# Nanobody variants against peptide deformylase 2

Target, peptide deformylase 2 from Geobacillus stearothermophilus: MITMKDIIKEGHPTLRKVAEPVPLPPSEEDKRILQSLLDYVKMSQDPELAAKYGLRPGIGLAAPQINVSKRMIAVHVTDENGTLYSYALFNPKIVSHSVQQCYLTTGEGCLSVDRDVPGYVLRYARITVTGTTLDGEEVTLRLKGLPAIVFQHEIDHLNGIMFYDRINPADPFQVPDGAIPIGR

Starting nanobody, numbered sequentially along the chain: QWQLVESGGGLVQAGGSLRLSCTASGFTVSDRMMGWYRQTAGNEREWVAFISYDGSTYYADSVKGRFTISRDNAKNTVYLQMNSLKPEDTAVYYCAARRFPVDSSDILFELYWGQGTPVTVSS

A model of the two together, with the target as the first chain:
């Protein structure tokens, strides 16, 4: 079971590595690790369990954030229409994306970052993601809005990219013309 | 319980100045990104300025050089000094606090809003 003591923080070298692909079919250890990422995200969103285990709420978690340099992510997020996106994937990959960009109007945070970083994080407005489930099935997901942002955030961790790497350093709140603001 | 109370709005002639205040309770303003937004009738709220936990300040292009965001940590208060006001600056001005992870998700922040203070700039 993953807790906050297992979450590594910015400055840790594993967060800057390119994670290794998971050999398929996945080992029992790799399945257990992927399941534990999804369990954390779900438990952290339950107020009683989060309080009991001292969990920071999360809507996504990548294996590098627990010092495992393997290409695994978990996402558990409900979009503005009430649609739940709950996925645990080996080897997730963005296979296509829009030219149009989007950003969260409140910026982004991260379980591995304790400071309050200013700026808008630019993301593709729409993406197509492939990956392999715990059951070994290949999925193809067409995503927009909040789920698309969360998947891009977590996949970036697999490539050693932190969210603030995508903020304009000269003007953190500058966005390209036509970028879609995603508000809460 | 969080609370944001704005004050200092009013009627001012073009070229004039106003200083808006936003006093917070339930949290410490220096722990969070604090900001000002404004809203005209029939439009979405528009970002004006932010001040981050380390005191760095950021401004929308439309107000750069005319507006200054600052804070007084002893009073738990954020200010917006508005100089060289234009009729286009007429709006309801809202103080906002970004809620960081004590009570929100890892990626998502949300904005906690004050009630707003109206500013009218006459020509």
């Amino acid at each position: 079971m993953i807790t906050m003591k297992d979450i590594i923080k910015e400055g840790h070298p594993t967060l800057r590595k390119v994670a290794e692909p998971v050999p398929l079919p996945p080992s029992e250890e790799d399945k257990r690790i992927l399941q534990s990422l999804l369990d954390y995200v779900k438990m952290s969103q339950d107020p009683e369990l989060a309080a009991k285990y001292g969990l920071r709420p999360g809507i996504g978690l990548a294996a590098p954030q627990i010092n495992v340099s393997k290409r695994m992510i978990a996402v558990h997020v409900t979009d503005e229409n009430g649609t739940l996106y709950s996925y645990a994937l080996f080897n997730p990959k963005i296979v296509s994306h829009s030219v149009q960009q989007c950003y969260l109007t409140t910026g982004e945070g991260c379980l591995s970052v304790d400071r309050d970083v200013p700026g808008y994080v630019l993301r593709y407005a729409r993406i197509t993601v492939t990956g392999t489930t715990l059951d070994g099935e290949e999925v193809t997901l067409r995503l927009k809005g909040l789920p698309a942002i969360v998947f891009q955030h977590e996949i970036d961790h697999l490539n050693g990219i932190m969210f603030y790497d995508r903020i304009n350093p000269a003007d953190p709140f500058q966005v390209p013309d036509g970028a879609i603001p995603i508000g809460r | 319980q969080w609370q944001l109370v704005e004050s200092g709005g009013g009627l001012v002639q073009a070229g004039g100045s106003l200083r808006l205040s936003c006093t917070a309770s339930g949290f410490t303003v220096s722990d969070r990104m604090m900001g000002w937004y404004r809203q005209t009738a029939g439009n979405e709220r528009e970002w004006v300025a932010f001040i981050s936990y380390d005191g760095s300040t950021y401004y929308a292009d439309s107000v750069k050089g005319r507006f200054t965001i600052s804070r007084d940590n002893a009073k738990n208060t954020v200010y917006l000094q508005m100089n060289s006001l234009k009729p286009e600056d007429t709006a309801v001005y809202y103080c906002a606090a970004r809620r960081f992870p004590v009570d929100s998700s890892d990626i998502l922040f949300e904005l906690y809003w004050g009630q707003g203070t109206p500013v009218t700039v006459s020509s």

All structures and binding effects described here were predicted, and none were measured.

## CDR2 and the CDR3 tip

The Tyr53Ser variant was predicted to interact far more strongly than the starting design. In CDR2, the tyrosine had rested against target Arg115 and Asp116, whereas serine only grazed Asp116. A bulky ring beside these charged residues may have cost more than its contacts returned. This variant became the template, the design on which further mutations were made.

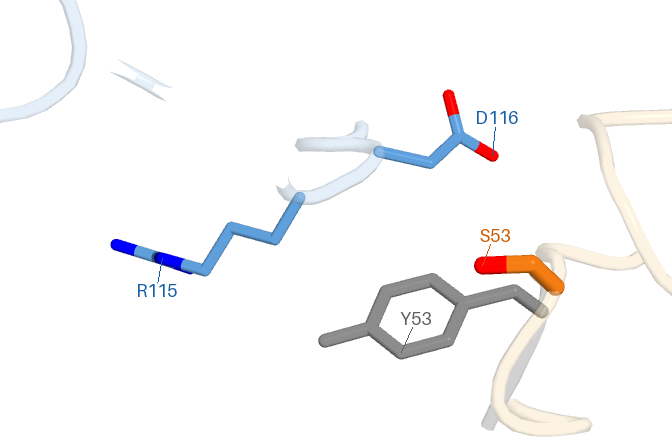
Tyr53Ser, with the old side chain in gray, the new one in orange, and target Arg115 and Asp116 in blue. Here and below, any dashes link polar atoms that lie close in one sampled model; the text goes by what most predictions agree on, which may be fewer bonds.

Asp106Tyr appeared detrimental to predicted binding. The CDR3 aspartate had formed backbone hydrogen bonds with target Pro57 and Cys110 and nestled against Gly58 and Leu111. Tyrosine, probably too large for that space, merely brushed Pro57. The nanobody shifted, and its Ile107 lost a backbone bond to target Gly109.

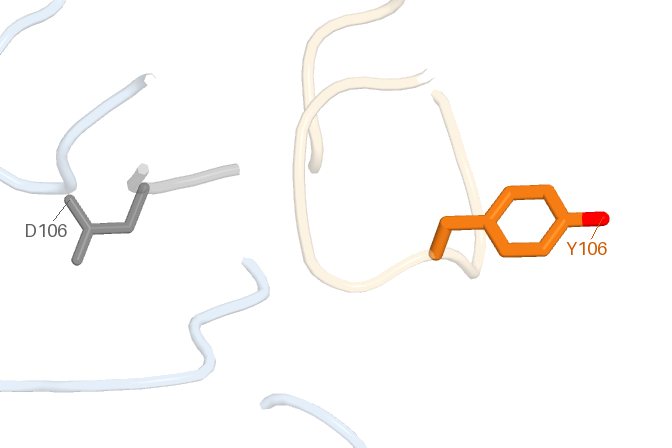
Asp106Tyr, with the previous binder overlaid on the new pose.

## The patch around target Pro118 and Phe173

Predicted affinity fell sharply after Met33Phe in CDR1. Phenylalanine kept methionine's backbone hydrogen bond to target Asp116 and its contacts with Pro118 and Phe173, and added packing against Asp116 and Val117. However, binder Asp106 lost a hydrogen bond to the backbone of target Gly60. The rigid ring may have crowded the patch and disturbed the seating of CDR3.

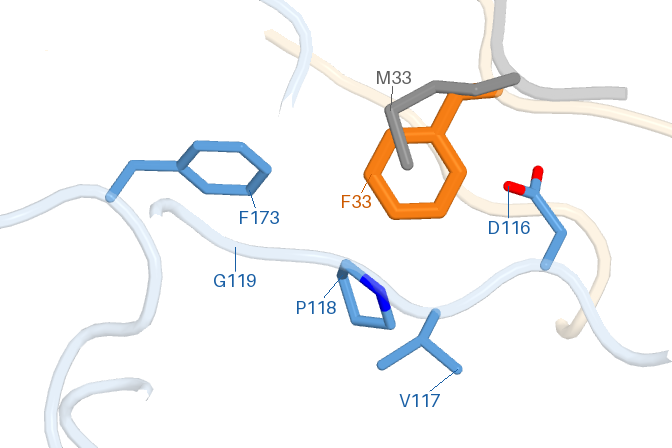
Met33Phe beside target Asp116, Val117, Pro118 and Phe173.

In the Met33Leu variant, the modelled bond with the target was slightly stronger than in the template. Leucine retained the backbone bond to target Asp116 and the contact with Phe173 but gave up Pro118. The contacts did not explain the small gain, though a compact aliphatic side chain may have fitted more easily. The mutation was carried forward.

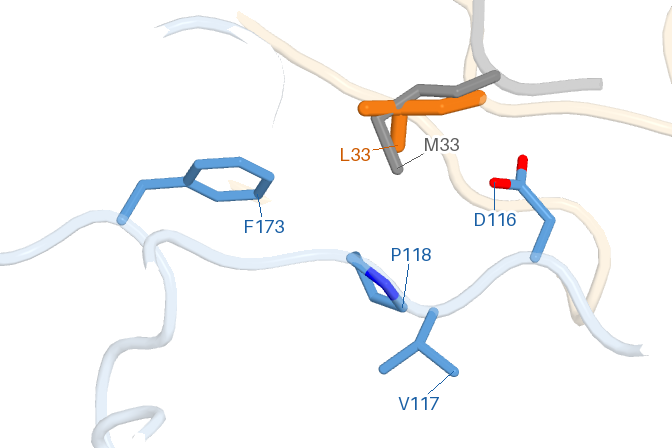
Met33Leu beside target Asp116, Val117, Pro118 and Phe173.

The computed interaction of the Tyr58Ile variant lost a great deal of strength against the template. The CDR2 tyrosine had spanned target Pro118, Pro172 and Phe173, while isoleucine reached only the last two. Binder Leu33 also traded Phe173 for Pro118. Aromatic faces stack well on prolines, and a short branched chain probably could not substitute.

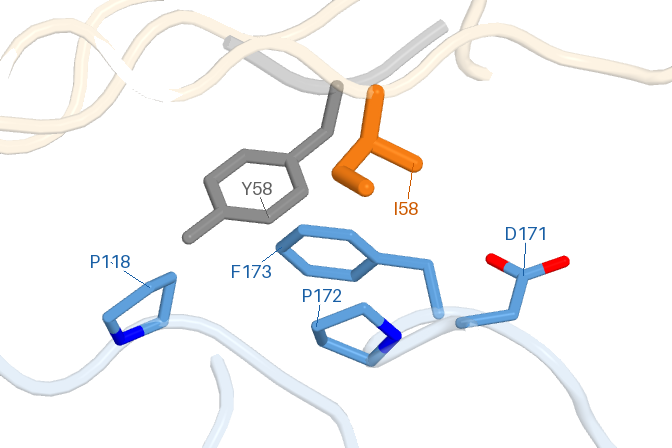
Tyr58Ile with target Pro118, Pro172 and Phe173.

## The CDR3 tip and the CDR2 serines

Asp106Tyr, now made on the template carrying Leu33, appeared harmful to modelled binding. Aspartate's hydrogen bonds to the backbone of target Pro57, Ile59, Gly109 and Cys110 gave way to a hydrogen bond and packing with Arg184. Binder Ile107 also lost its hold on target Glu108, Gly109 and Val150. The new contacts apparently could not replace that network.

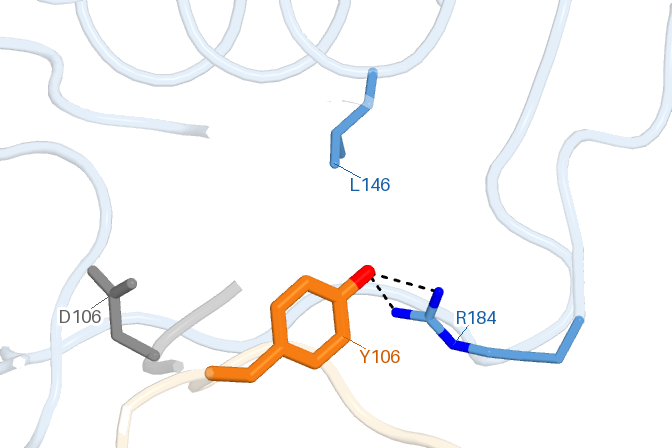
Asp106Tyr near target Leu146 and Arg184, with the previous binder overlaid on the new pose.

Expected affinity after Ser52Tyr was greatly reduced. The CDR2 serine had touched only target Pro118, and tyrosine extended this to Asp116, Val117 and Phe173. It seemed to do so at its neighbours' expense: binder Leu33 lost target Phe173, and binder Arg98 lost its hydrogen bond to target Val117. The salt bridge from binder Lys64 to target Asp171 also disappeared.

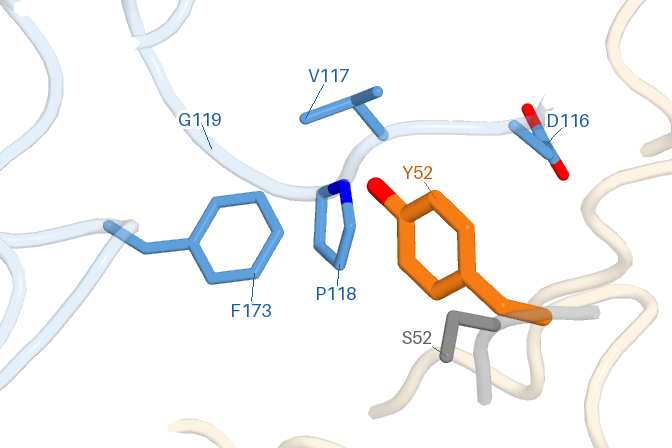
Ser52Tyr with target Asp116, Val117, Pro118 and Phe173.

In the Ser104Trp variant, predicted binding was weaker than in the template. This CDR3 serine had only skimmed target Pro57 and Ile59, while tryptophan lay against Gln45, Ile59 and Arg184. Nearby, binder Asp106 lost hydrogen bonds to target Ile59 and Cys110 and gained one to Leu111, suggesting that the added bulk had nudged the loop out of place.

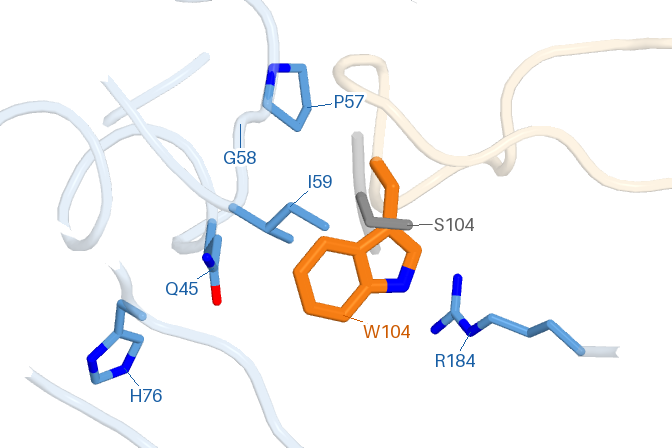
Ser104Trp with target Gln45, Pro57, Ile59 and Arg184.

The modelled interaction of the Ile107Val variant lost strength relative to the template. Isoleucine had sat among target Ile59, Glu108, Val150 and His153, with a backbone bond to Gly109. Valine met only Gln45 in a shifted pose, and binder Asp106 lost its bonds to target Pro57 and Ile59. One carbon fewer may have been too little to fill the pocket.

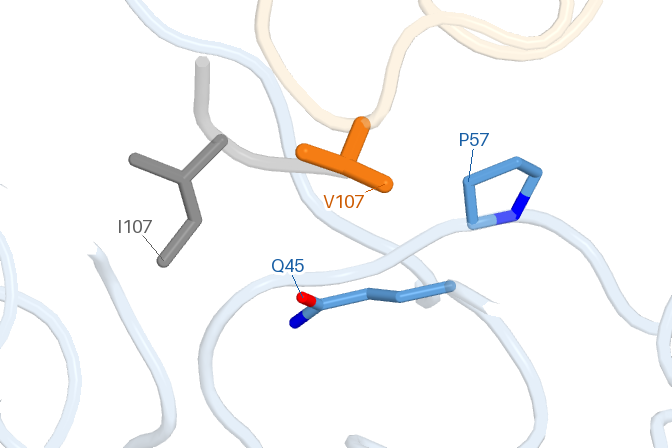
Ile107Val near target Gln45 and Pro57, with the previous binder overlaid on the new pose.

The reversion Ser53Tyr appeared detrimental to computed binding. Where serine had scarcely met target Asp116, tyrosine leaned on both Arg115 and Asp116 and hydrogen-bonded to Arg115. Meanwhile, binder Asp106 lost its packing with target Gly58 and its bond to Ile59. Extra contact at position 53 again seemed a poor trade.

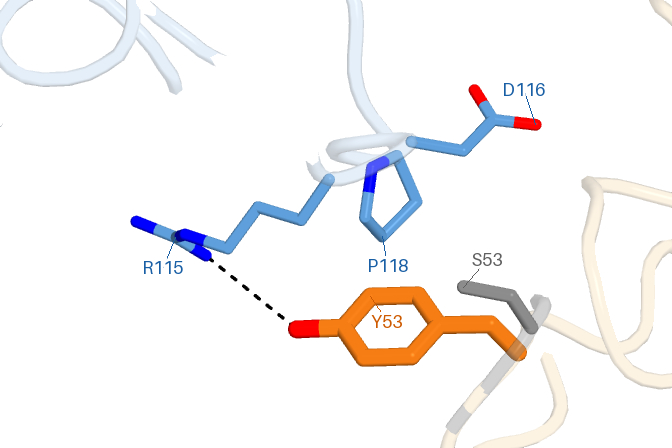
Ser53Tyr with target Arg115, Asp116 and Pro118.

Predicted affinity dropped after Ile107Leu. Like valine, leucine left the pocket lined by target Ile59, Val150 and His153 for Gln45, and the pose shifted. Since leucine and isoleucine are the same size, the pocket probably depended on isoleucine's branching as well as its volume.

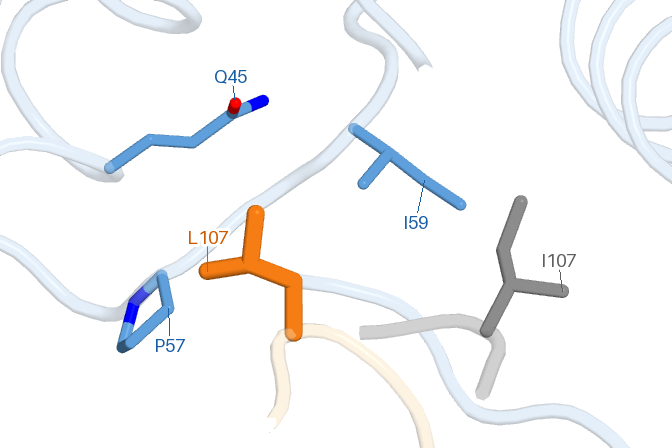
Ile107Leu near target Gln45, Pro57 and Ile59, with the previous binder overlaid on the new pose.

## The flanks of CDR3

In the Phe109Asn variant, the computed bond with the target was far weaker than in the template. Phenylalanine had covered the target loop from Thr106 to Gly109. Asparagine hydrogen-bonded to the backbone of Thr106 and Glu108 but packed only against Glu108. Glycines leave a loop's backbone exposed, and this surface probably suited a broad ring better than a small polar group.

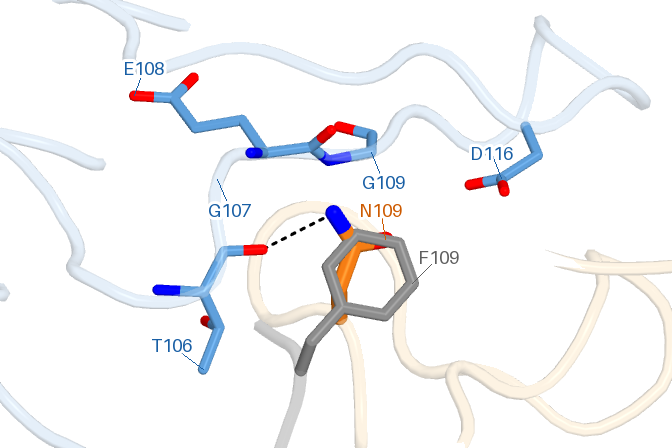
Phe109Asn with target Thr106, Gly107, Glu108 and Gly109.

The Ser104Gly variant kept about the predicted binding strength of the template. Serine's light touch on target Pro57 and Ile59 narrowed to Pro57 alone, and binder Leu108 lost contact with target Leu146. The serine side chain seemed to contribute little, and the mutation was not carried forward.

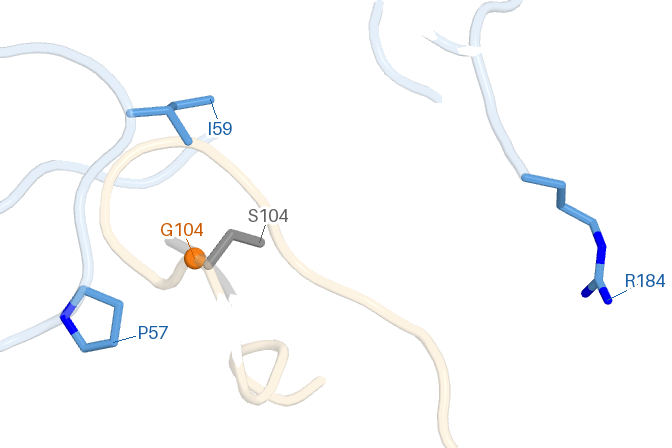
Ser104Gly with target Pro57, Ile59 and Arg184.

Arg98Tyr appeared severely detrimental to predicted binding. Arginine had formed a salt bridge with target Asp116 and hydrogen bonds to the backbone of Thr106 and Val117. The variant could not be placed reliably, so its contacts were unknown. Loss of arginine's charge and multiple hydrogen-bond donors was a plausible cause.

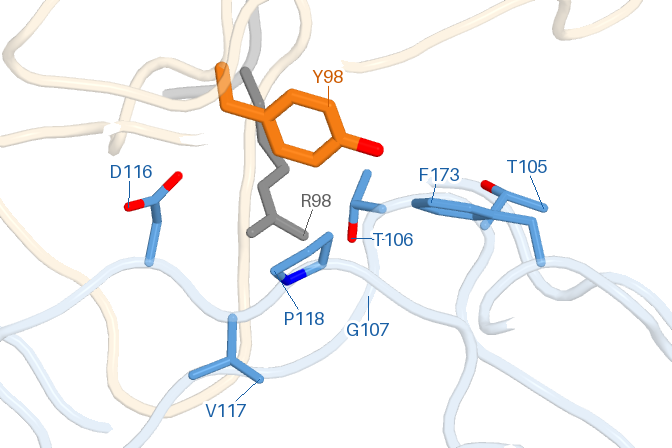
Arg98Tyr with target Thr106, Asp116 and Val117 among the surrounding residues.

Modelled affinity after Phe100Arg was reduced. Phenylalanine had lightly touched target Arg56, and arginine found no stable partner, perhaps because the two positive charges repelled. Binder Asp106 also lost hydrogen bonds to target Ile59 and Cys110, as did binder Phe109 to target Thr106.

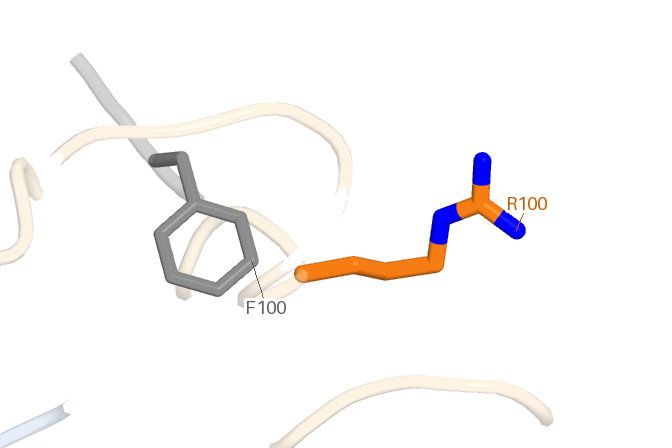
Phe100Arg, with the previous binder overlaid on the new pose.

In the Phe109Thr variant, binding was expected to be much weaker than in the template. Threonine kept the backbone bond to target Thr106 and added further hydrogen bonds to that residue, but the ring's packing from Thr106 to Gly109 vanished. As with asparagine, polar bonds apparently could not make up for the uncovered surface.

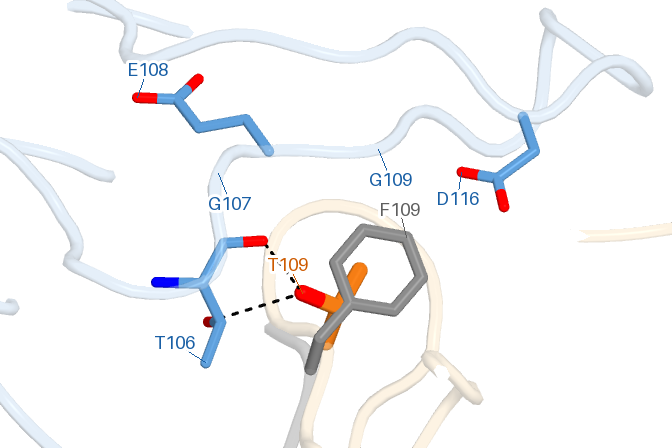
Phe109Thr with target Thr106, Gly107, Glu108 and Gly109.

The predicted interaction of the Leu111Phe variant gained strength over the template. Both side chains at this binder position rested on target Thr106, so the contacts alone did not explain the improvement. A flat ring may have covered the threonine more fully. This variant became the template.

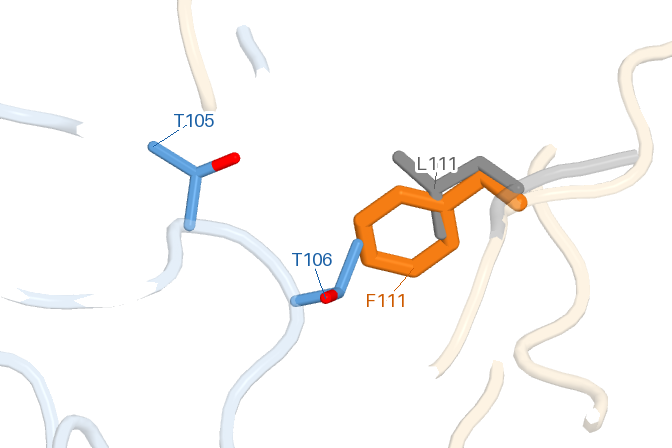
Binder Leu111Phe with target Thr105 and Thr106.

Ser104Leu appeared unfavourable for modelled binding. Leucine replaced serine's glancing contacts with packing against target Gln45 and Ile59, but binder Asp106 lost its hydrogen bond to the Ile59 backbone. Tryptophan had broken the same bond and glycine had not, which suggested that position 104 needed to stay small.

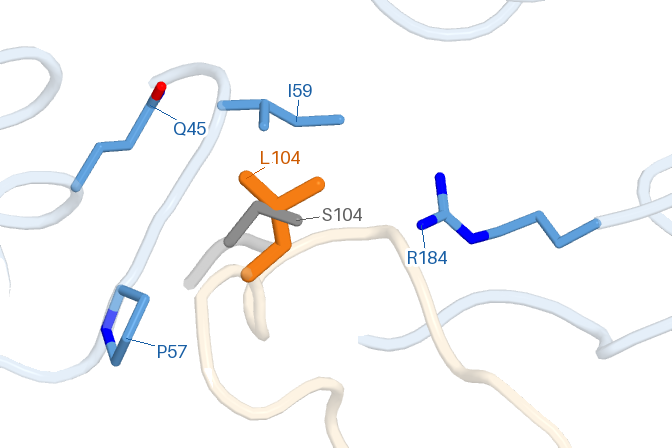
Ser104Leu with target Gln45, Pro57, Ile59 and Arg184.

## The whole interface

The best design combined Met33Leu, Tyr53Ser and Leu111Phe. It was predicted to bind far better than the starting nanobody, and its interface was modelled with confidence.

Final sequence: QWQLVESGGGLVQAGGSLRLSCTASGFTVSDRLMGWYRQTAGNEREWVAFISSDGSTYYADSVKGRFTISRDNAKNTVYLQMNSLKPEDTAVYYCAARRFPVDSSDILFEFYWGQGTPVTVSS

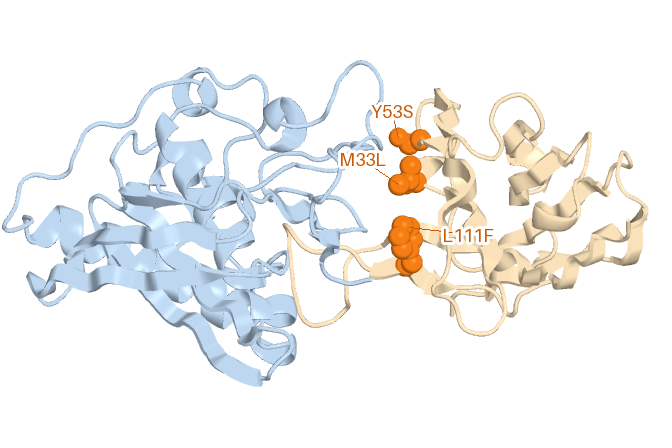
The final complex, with the target in pale blue, the binder in pale orange and the side chains that differ from the start as orange spheres.

The predictions favoured a binder anchored by CDR3. That meant arginine at 98 to pair with target Asp116, aspartate at 106 to bond with the target backbone, and isoleucine at 107 to fit beside target Val150 and His153. Phenylalanines did best at 109 and 111, against the loop carrying target Thr106. Binder Leu108 added hydrophobic contact but was never varied.

At the patch around target Pro118 and Phe173, the predictions favoured an aromatic residue at binder position 58, leucine by a slight margin at 33, and small serines at 52 and 53. Binder Trp47 and Phe50, also untested, lay against Phe173.

The changes to avoid were large rings at binder positions 33, 52, 53, 98 and 106, bulk at 104, arginine at 100, a different aliphatic shape at 107, and small polar residues at 109. Added contacts often came with weaker predicted binding when they displaced the hydrogen bonds that held CDR3 in place.